An aspartate sits in a short loop between two helices of the DUF3227 domain-containing protein from a Nitrososphaeria archaeon. It belongs to a largely helical site of mixed polar and nonpolar character, approached here by a 119-residue nanobody.

Target sequence: MIEDKPRTGKGERELVIHIKEIFRSTLKDLLGPSGLNALEHYLSRKLQDNMYEVFVSSPSTFYAVLRSFLGKGADAILRIAATKLIEDGKIIGLSAGEFVELMKRNDEESYRRFVNSFRRG

Starting nanobody: QVQLVESGGGLVQAGGSLRLSCGASGTTVSFWEMGWYRQASGKQRELVASIYSGGYTIYADSVKGRFTISRDNAKNTVYLQMNSLKPEDTAVYYCKAIRTLYLRLHRYWGQGTQVTVSS

Every structure and outcome described here is a computed prediction, and none has been measured. Numbering runs sequentially along each chain, and residues belong to the nanobody unless assigned to the target.

At the outset, Y52 in the binding loop CDR2 hydrogen-bonds to that aspartate, target D49. E33 in CDR1 bonds to target S58 and T61, while CDR3 lies against the helices bearing target E12 and Y111.

## Mutant 1: Y102S

Y102S shortens a CDR3 residue that rests on target G9, E12 and R13. Predicted binding is enhanced, and this mutant becomes the current lead. The serine only grazes target E12, suggesting that the ring's contacts are dispensable.

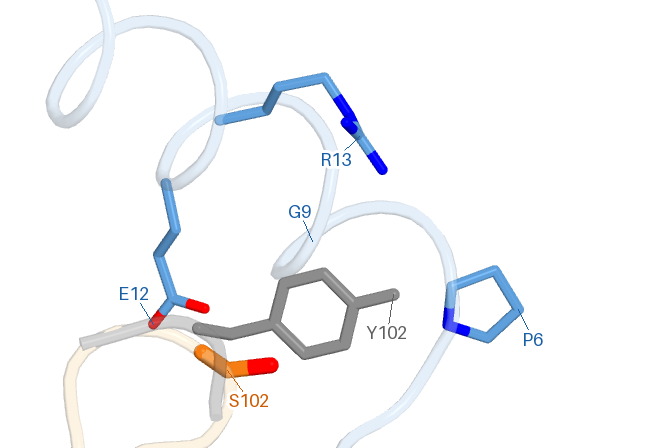
Y102S near target G9, E12 and R13, with the old side chain gray, the new one orange and target residues blue. Dashes in these pictures mark polar contacts in a single prediction; the discussion ignores those that don't recur across predictions.

## Mutant 2: Y56S, K96N, H106Y

Y56 lies against target K46 and V65, K96 bonds to the target N106 backbone, and H106 brushes target E108. For Y56S with K96N and H106Y, computed binding is lower. S56 keeps little contact, N96 loses the bond, and Y106 skims target M1. R107 picks up the backbone bond, apparently without making up for the losses.

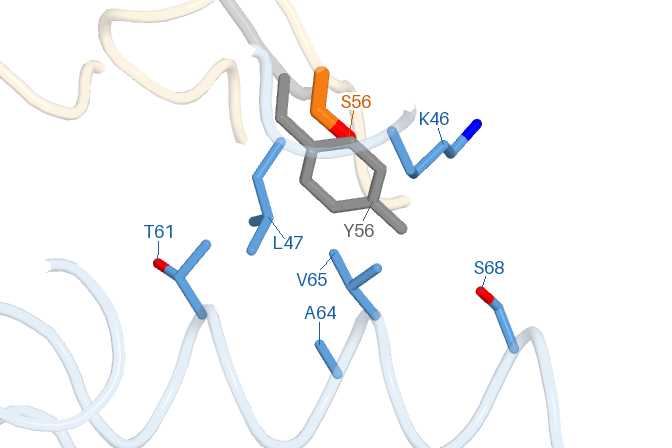
Y56S beside target K46 and V65.

## Mutant 3: I98T, S102G, L103N

In CDR3, I98 meets target N106, S102 grazes target E12, and L103 nestles among target E12, L15, V16 and V115. The binder bearing I98T, S102G and L103N is predicted to stick far worse than the current lead. It cannot be placed reliably. A polar amide in leucine's mostly nonpolar seat is one plausible cause.

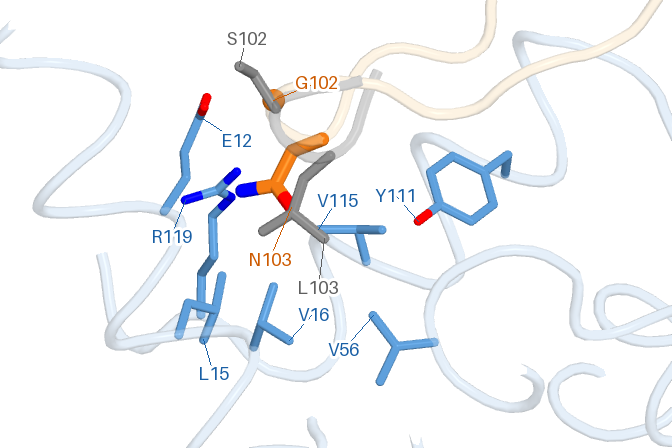
L103N and S102G, laid onto the earlier pose, near target E12, L15 and V16.

## Mutant 4: L103Y, R107K

L103 occupies that same seat, while R107 lightly touches target residues 106 to 108. Engineered into the current lead, L103Y and R107K greatly loosen modelled binding. No dependable arrangement emerges. Tyrosine may be too large, though its effect is not isolated.

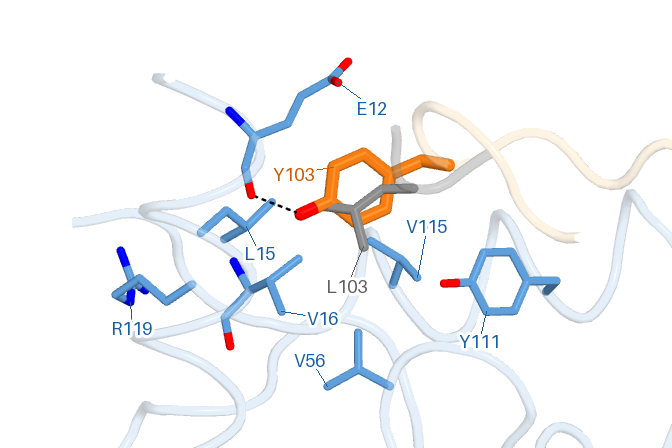
L103Y among target L15, V16 and V115.

## Mutant 5: G54L

G54 in CDR2 just reaches target L47 and Q48. With G54L included, the binder is expected to fall far short of the current lead. Its placement is uncertain, but the loop may need glycine's small size or backbone freedom.

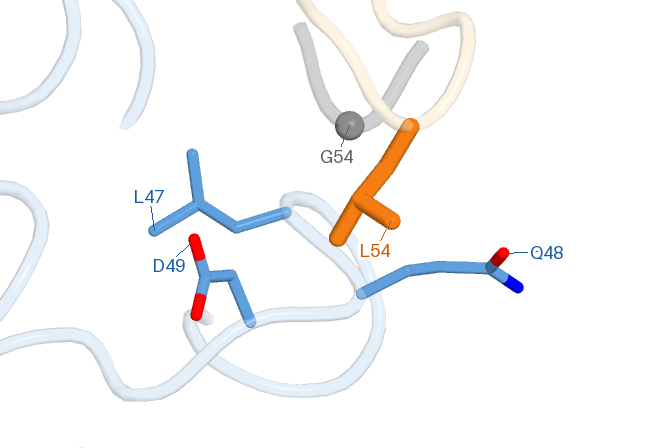
G54L, laid onto the earlier pose, beside target L47, Q48 and D49.

## Mutant 6: Y52M, Y56W, I98Q

Y52 bonds to target D49 and covers target V54 and T61; Y56 meets target K46 and V65, and I98 meets target N106. The Y52M, Y56W, I98Q mutant is predicted to bind far less avidly than the current lead. With no trustworthy complex, the loss cannot be apportioned.

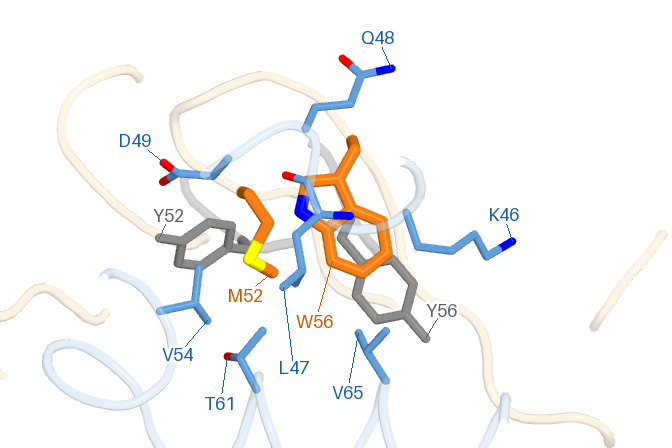
Y56W and Y52M near target K46, D49 and V65.

## Mutant 7: L101V, L105F

Here L101V and L105F are examined in CDR3, where L101 has no lasting contact and L105 leans on target D107, E108 and Y111. Predicted binding is enhanced, and both mutations join the current lead. V101 stays free, while F105 keeps leucine's partners and adds target N106. The broader ring may cover this patch better, although neither mutation is tested alone.

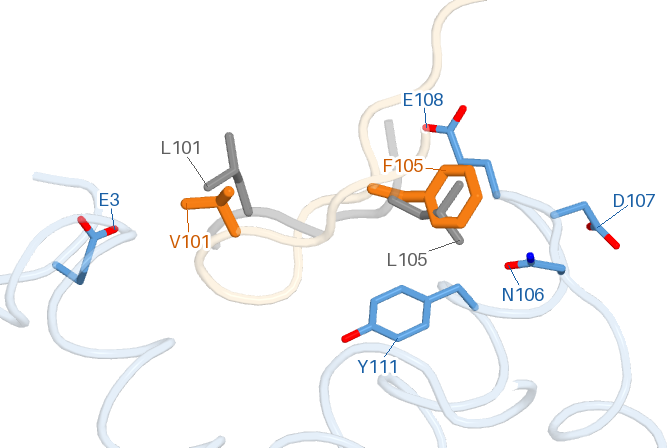
L105F and L101V with target N106, D107, E108 and Y111.

## Mutant 8: E33L, T57K, H106Y

E33 now hydrogen-bonds to target S58, T61 and N106, whereas T57 and H106 lack steady partners. For E33L with T57K and H106Y, computed binding is about steady, and the current lead stays. L33 retains only glancing contacts, and Y106 brushes target P6. These contacts do not explain why losing the bonds costs so little.

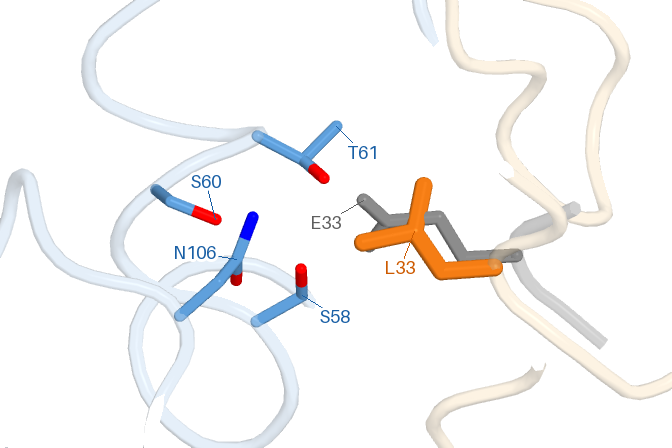
E33L near target S58, S60, T61 and N106.

## Mutant 9: E33L

E33L alone replaces the glutamate bonded to target S58, T61 and N106. The binder bearing it is predicted to stick far worse than the current lead. Leucine scarcely reaches target T61 and N106, and its side chain cannot hydrogen-bond. That probably matters, but T57K and H106Y together appear to offset the cost by some unclear means.

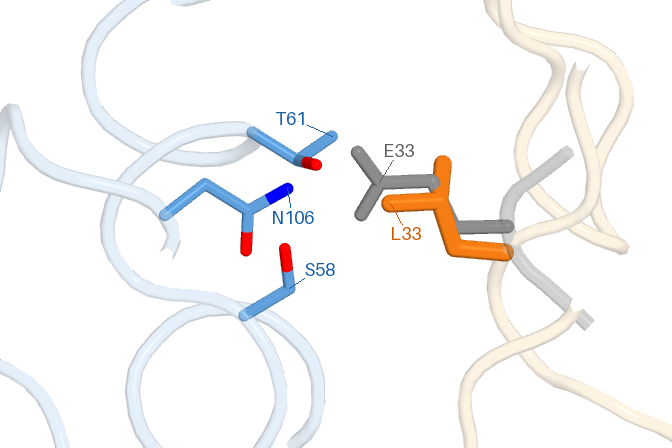
E33L beside target S58, T61 and N106.

## Mutant 10: Y52R

Y52 offers its hydroxyl to target D49 and its ring to target V54 and T61. Engineered into the current lead, Y52R sharply loosens predicted binding. Arginine keeps those neighbours and even forms a salt bridge with target D49. A flexible, charged chain may be a poor substitute for a rigid ring.

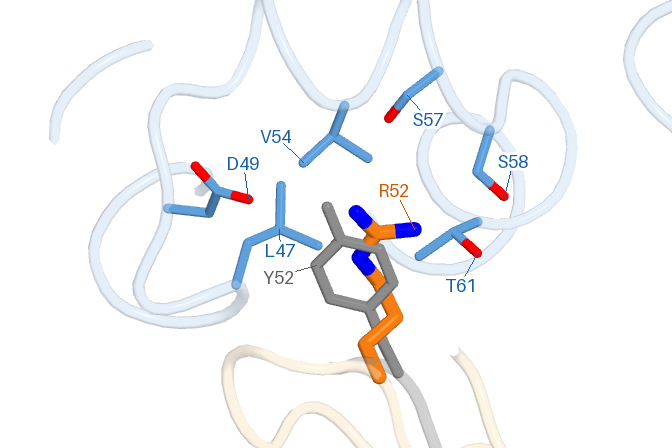
Y52R with target D49, V54 and T61.

## Mutant 11: Y52F

Y52F removes only the hydroxyl that bonds to target D49. With this mutation, the binder is expected to underperform the current lead by a wide margin. The ring still rests on target V54 and T61, which points to the missing hydrogen bond as the cause.

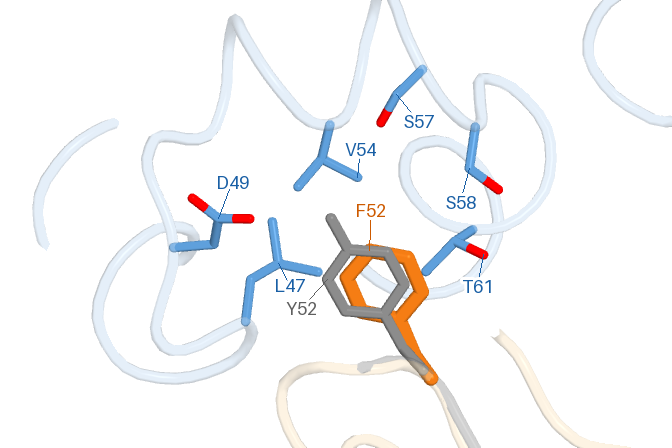
Y52F with target D49, V54 and T61.

## Mutant 12: L103F

L103 sits among target E12, L15, V16 and V115. The L103F mutant should, by prediction, bind far less avidly than the current lead. Phenylalanine keeps these contacts and adds target I19, V56 and Y111, so the extra reach may reflect crowding.

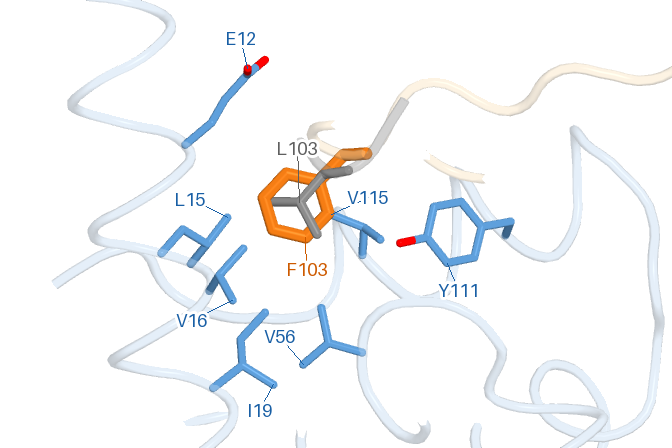
L103F among target L15, V16, I19, V56 and Y111.

## Mutant 13: L103I, R104P

Here L103I and R104P are examined, altering the seated leucine and an arginine that skims target E12. Modelled binding is greatly diminished, and the complex is poorly defined. Isoleucine branches closer to the backbone and proline restricts it, so either could distort the loop.

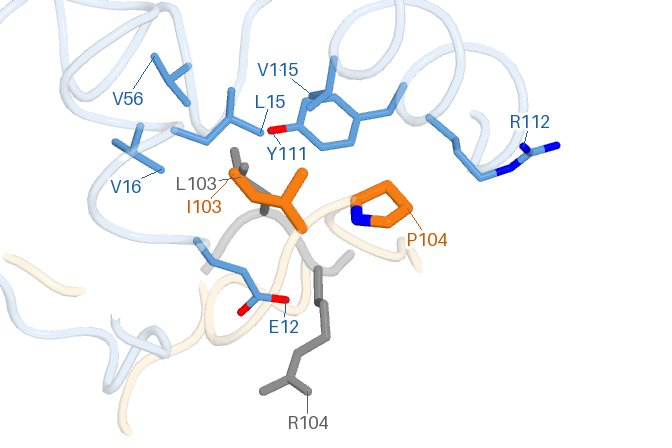
L103I and R104P near target E12, V16 and V115.

## Mutant 14: S102Y

S102 makes only faint contact with target E12. For the reversion S102Y, predicted binding is essentially steady, and serine is retained. The restored ring lies against target R13. Serine's earlier advantage seems to depend on the surrounding loop, which has since changed.

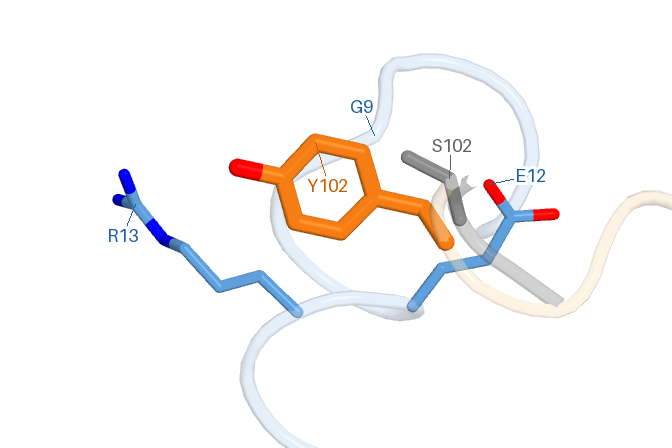
S102Y beside target G9, E12 and R13.

## Mutant 15: I98S, H106Y, R107D

I98 now hardly meets target N106, and H106 and R107 have no persistent contacts. The binder bearing I98S, H106Y and R107D is predicted to stick better than the current lead, and replaces it. S98 hydrogen-bonds to target N106 as E33 gives up its own bond there, while the nanobody's Y106 and D107 remain unengaged. A small hydroxyl side chain plausibly suits the target's amide, but the gain belongs to the trio.

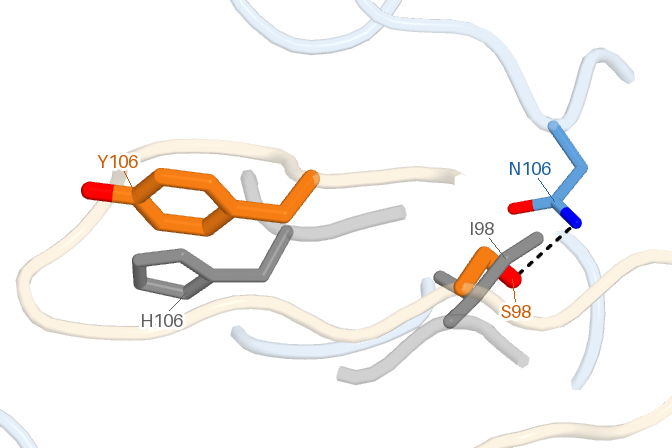
I98S and H106Y with target N106.

## Mutant 16: Y52M, S102F, R104M

Y52 bonds to target D49, S102 now bonds to the target R7 backbone, and R104 brushes target Y111. Engineered into the current lead, Y52M, S102F and R104M greatly loosen computed binding. Both bonds disappear, as does that between E33 and target T61, and M52 rests only on target T61. These polar losses probably contribute.

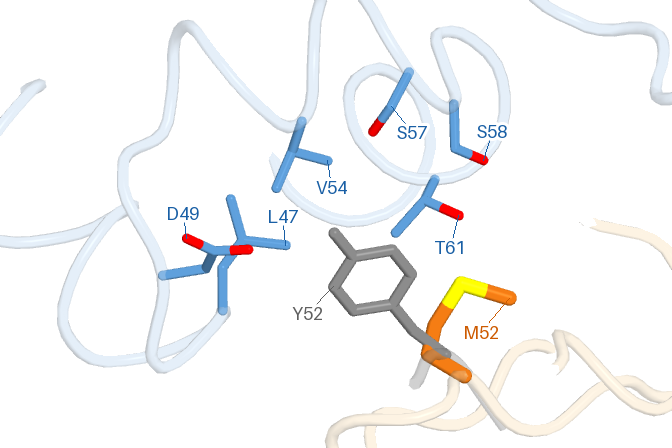
Y52M near target D49, V54 and T61.

## Mutant 17: I58R, S98G

I58 in CDR2 contacts target A64, and S98 bonds to target N106. With I58R and S98G included, the binder is expected to trail far behind the current lead. R58 still meets target A64 and bonds to the target S60 backbone, but G98 disengages and Y56 loses a bond to target S68. The new bond apparently cannot compensate.

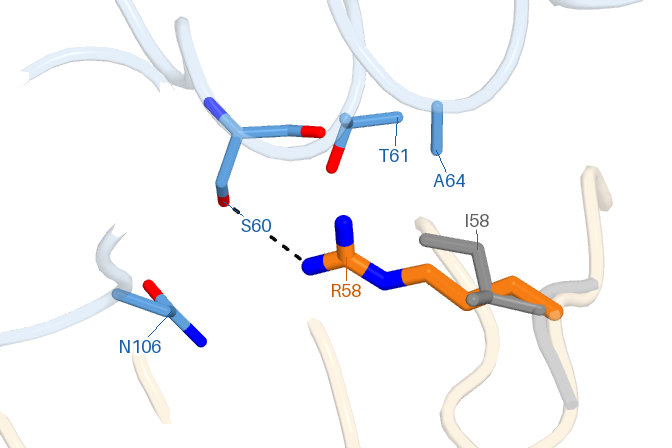
I58R beside target S60 and A64.

## Mutant 18: G26S, E33P, L103S

G26 in CDR1 has no stable partner, E33 bonds to target S58 and T61, and L103 fills its nonpolar seat. The G26S, E33P, L103S mutant is predicted to bind far less avidly than the current lead. No credible docking results, perhaps because two separate footholds vanish together.

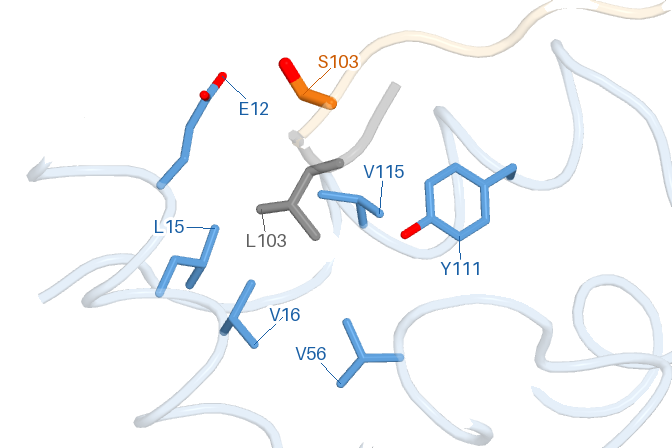
L103S, laid onto the earlier pose, among target L15, V16 and V115.

## Mutant 19: F31Y, Y52E

Here F31Y and Y52E are examined. F31 in CDR1 lacks lasting contact, while Y52 engages target D49, V54 and T61. Predicted binding is severely diminished, and the geometry is unresolved. Glutamate would remove the ring and might repel target D49.

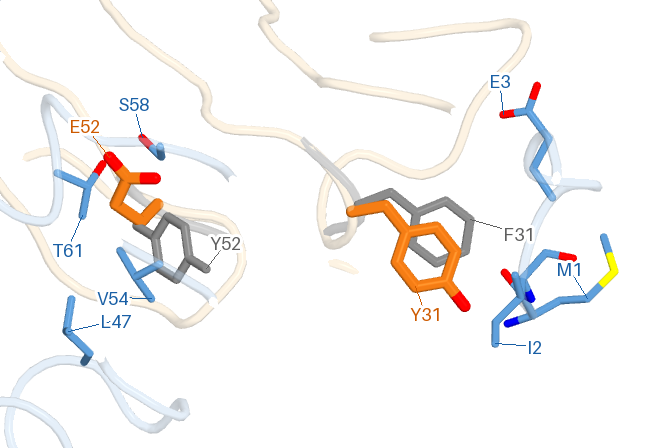
Y52E and F31Y, laid onto the earlier pose, with target M1, V54 and T61.

## What the target favors

The best design is mutant 15, which carries I98S, L101V, Y102S, L105F, H106Y and R107D. It is predicted to bind far better than the starting nanobody, through a confidently modelled interface.

Final sequence: QVQLVESGGGLVQAGGSLRLSCGASGTTVSFWEMGWYRQASGKQRELVASIYSGGYTIYADSVKGRFTISRDNAKNTVYLQMNSLKPEDTAVYYCKASRTVSLRFYDYWGQGTQVTVSS

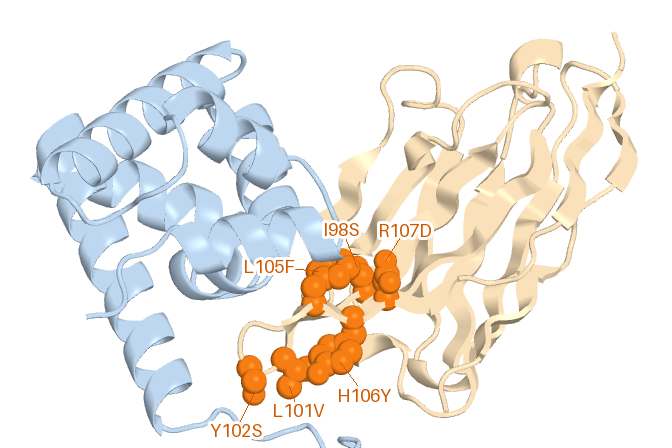
The final complex, with the target pale blue, the nanobody pale orange and side chains that differ from the start as orange spheres.

The predictions most consistently favor tyrosine at nanobody position 52, with a hydroxyl for target D49 and a ring for target V54 and T61, and leucine at 103, against target L15, V16 and V115. Every mutant altering either fares far worse. They also favor glycine at 54 and glutamate at 33, facing target S58 and T61, although one combination tolerates leucine at 33.

Evidence from combined mutations supports serine at 98 and lysine at 96 for bonding to target N106, phenylalanine at 105 against target Y111, and tyrosine at 56 and isoleucine at 58 around target A64. T100 bonds to the target S57 backbone but is untested. Position 102 accepts serine or tyrosine.

The predictions disfavor bulk at 54, charge or a missing hydroxyl at 52, and larger or polar residues at 103. On this surface, an added contact or salt bridge does not by itself mean tighter predicted binding.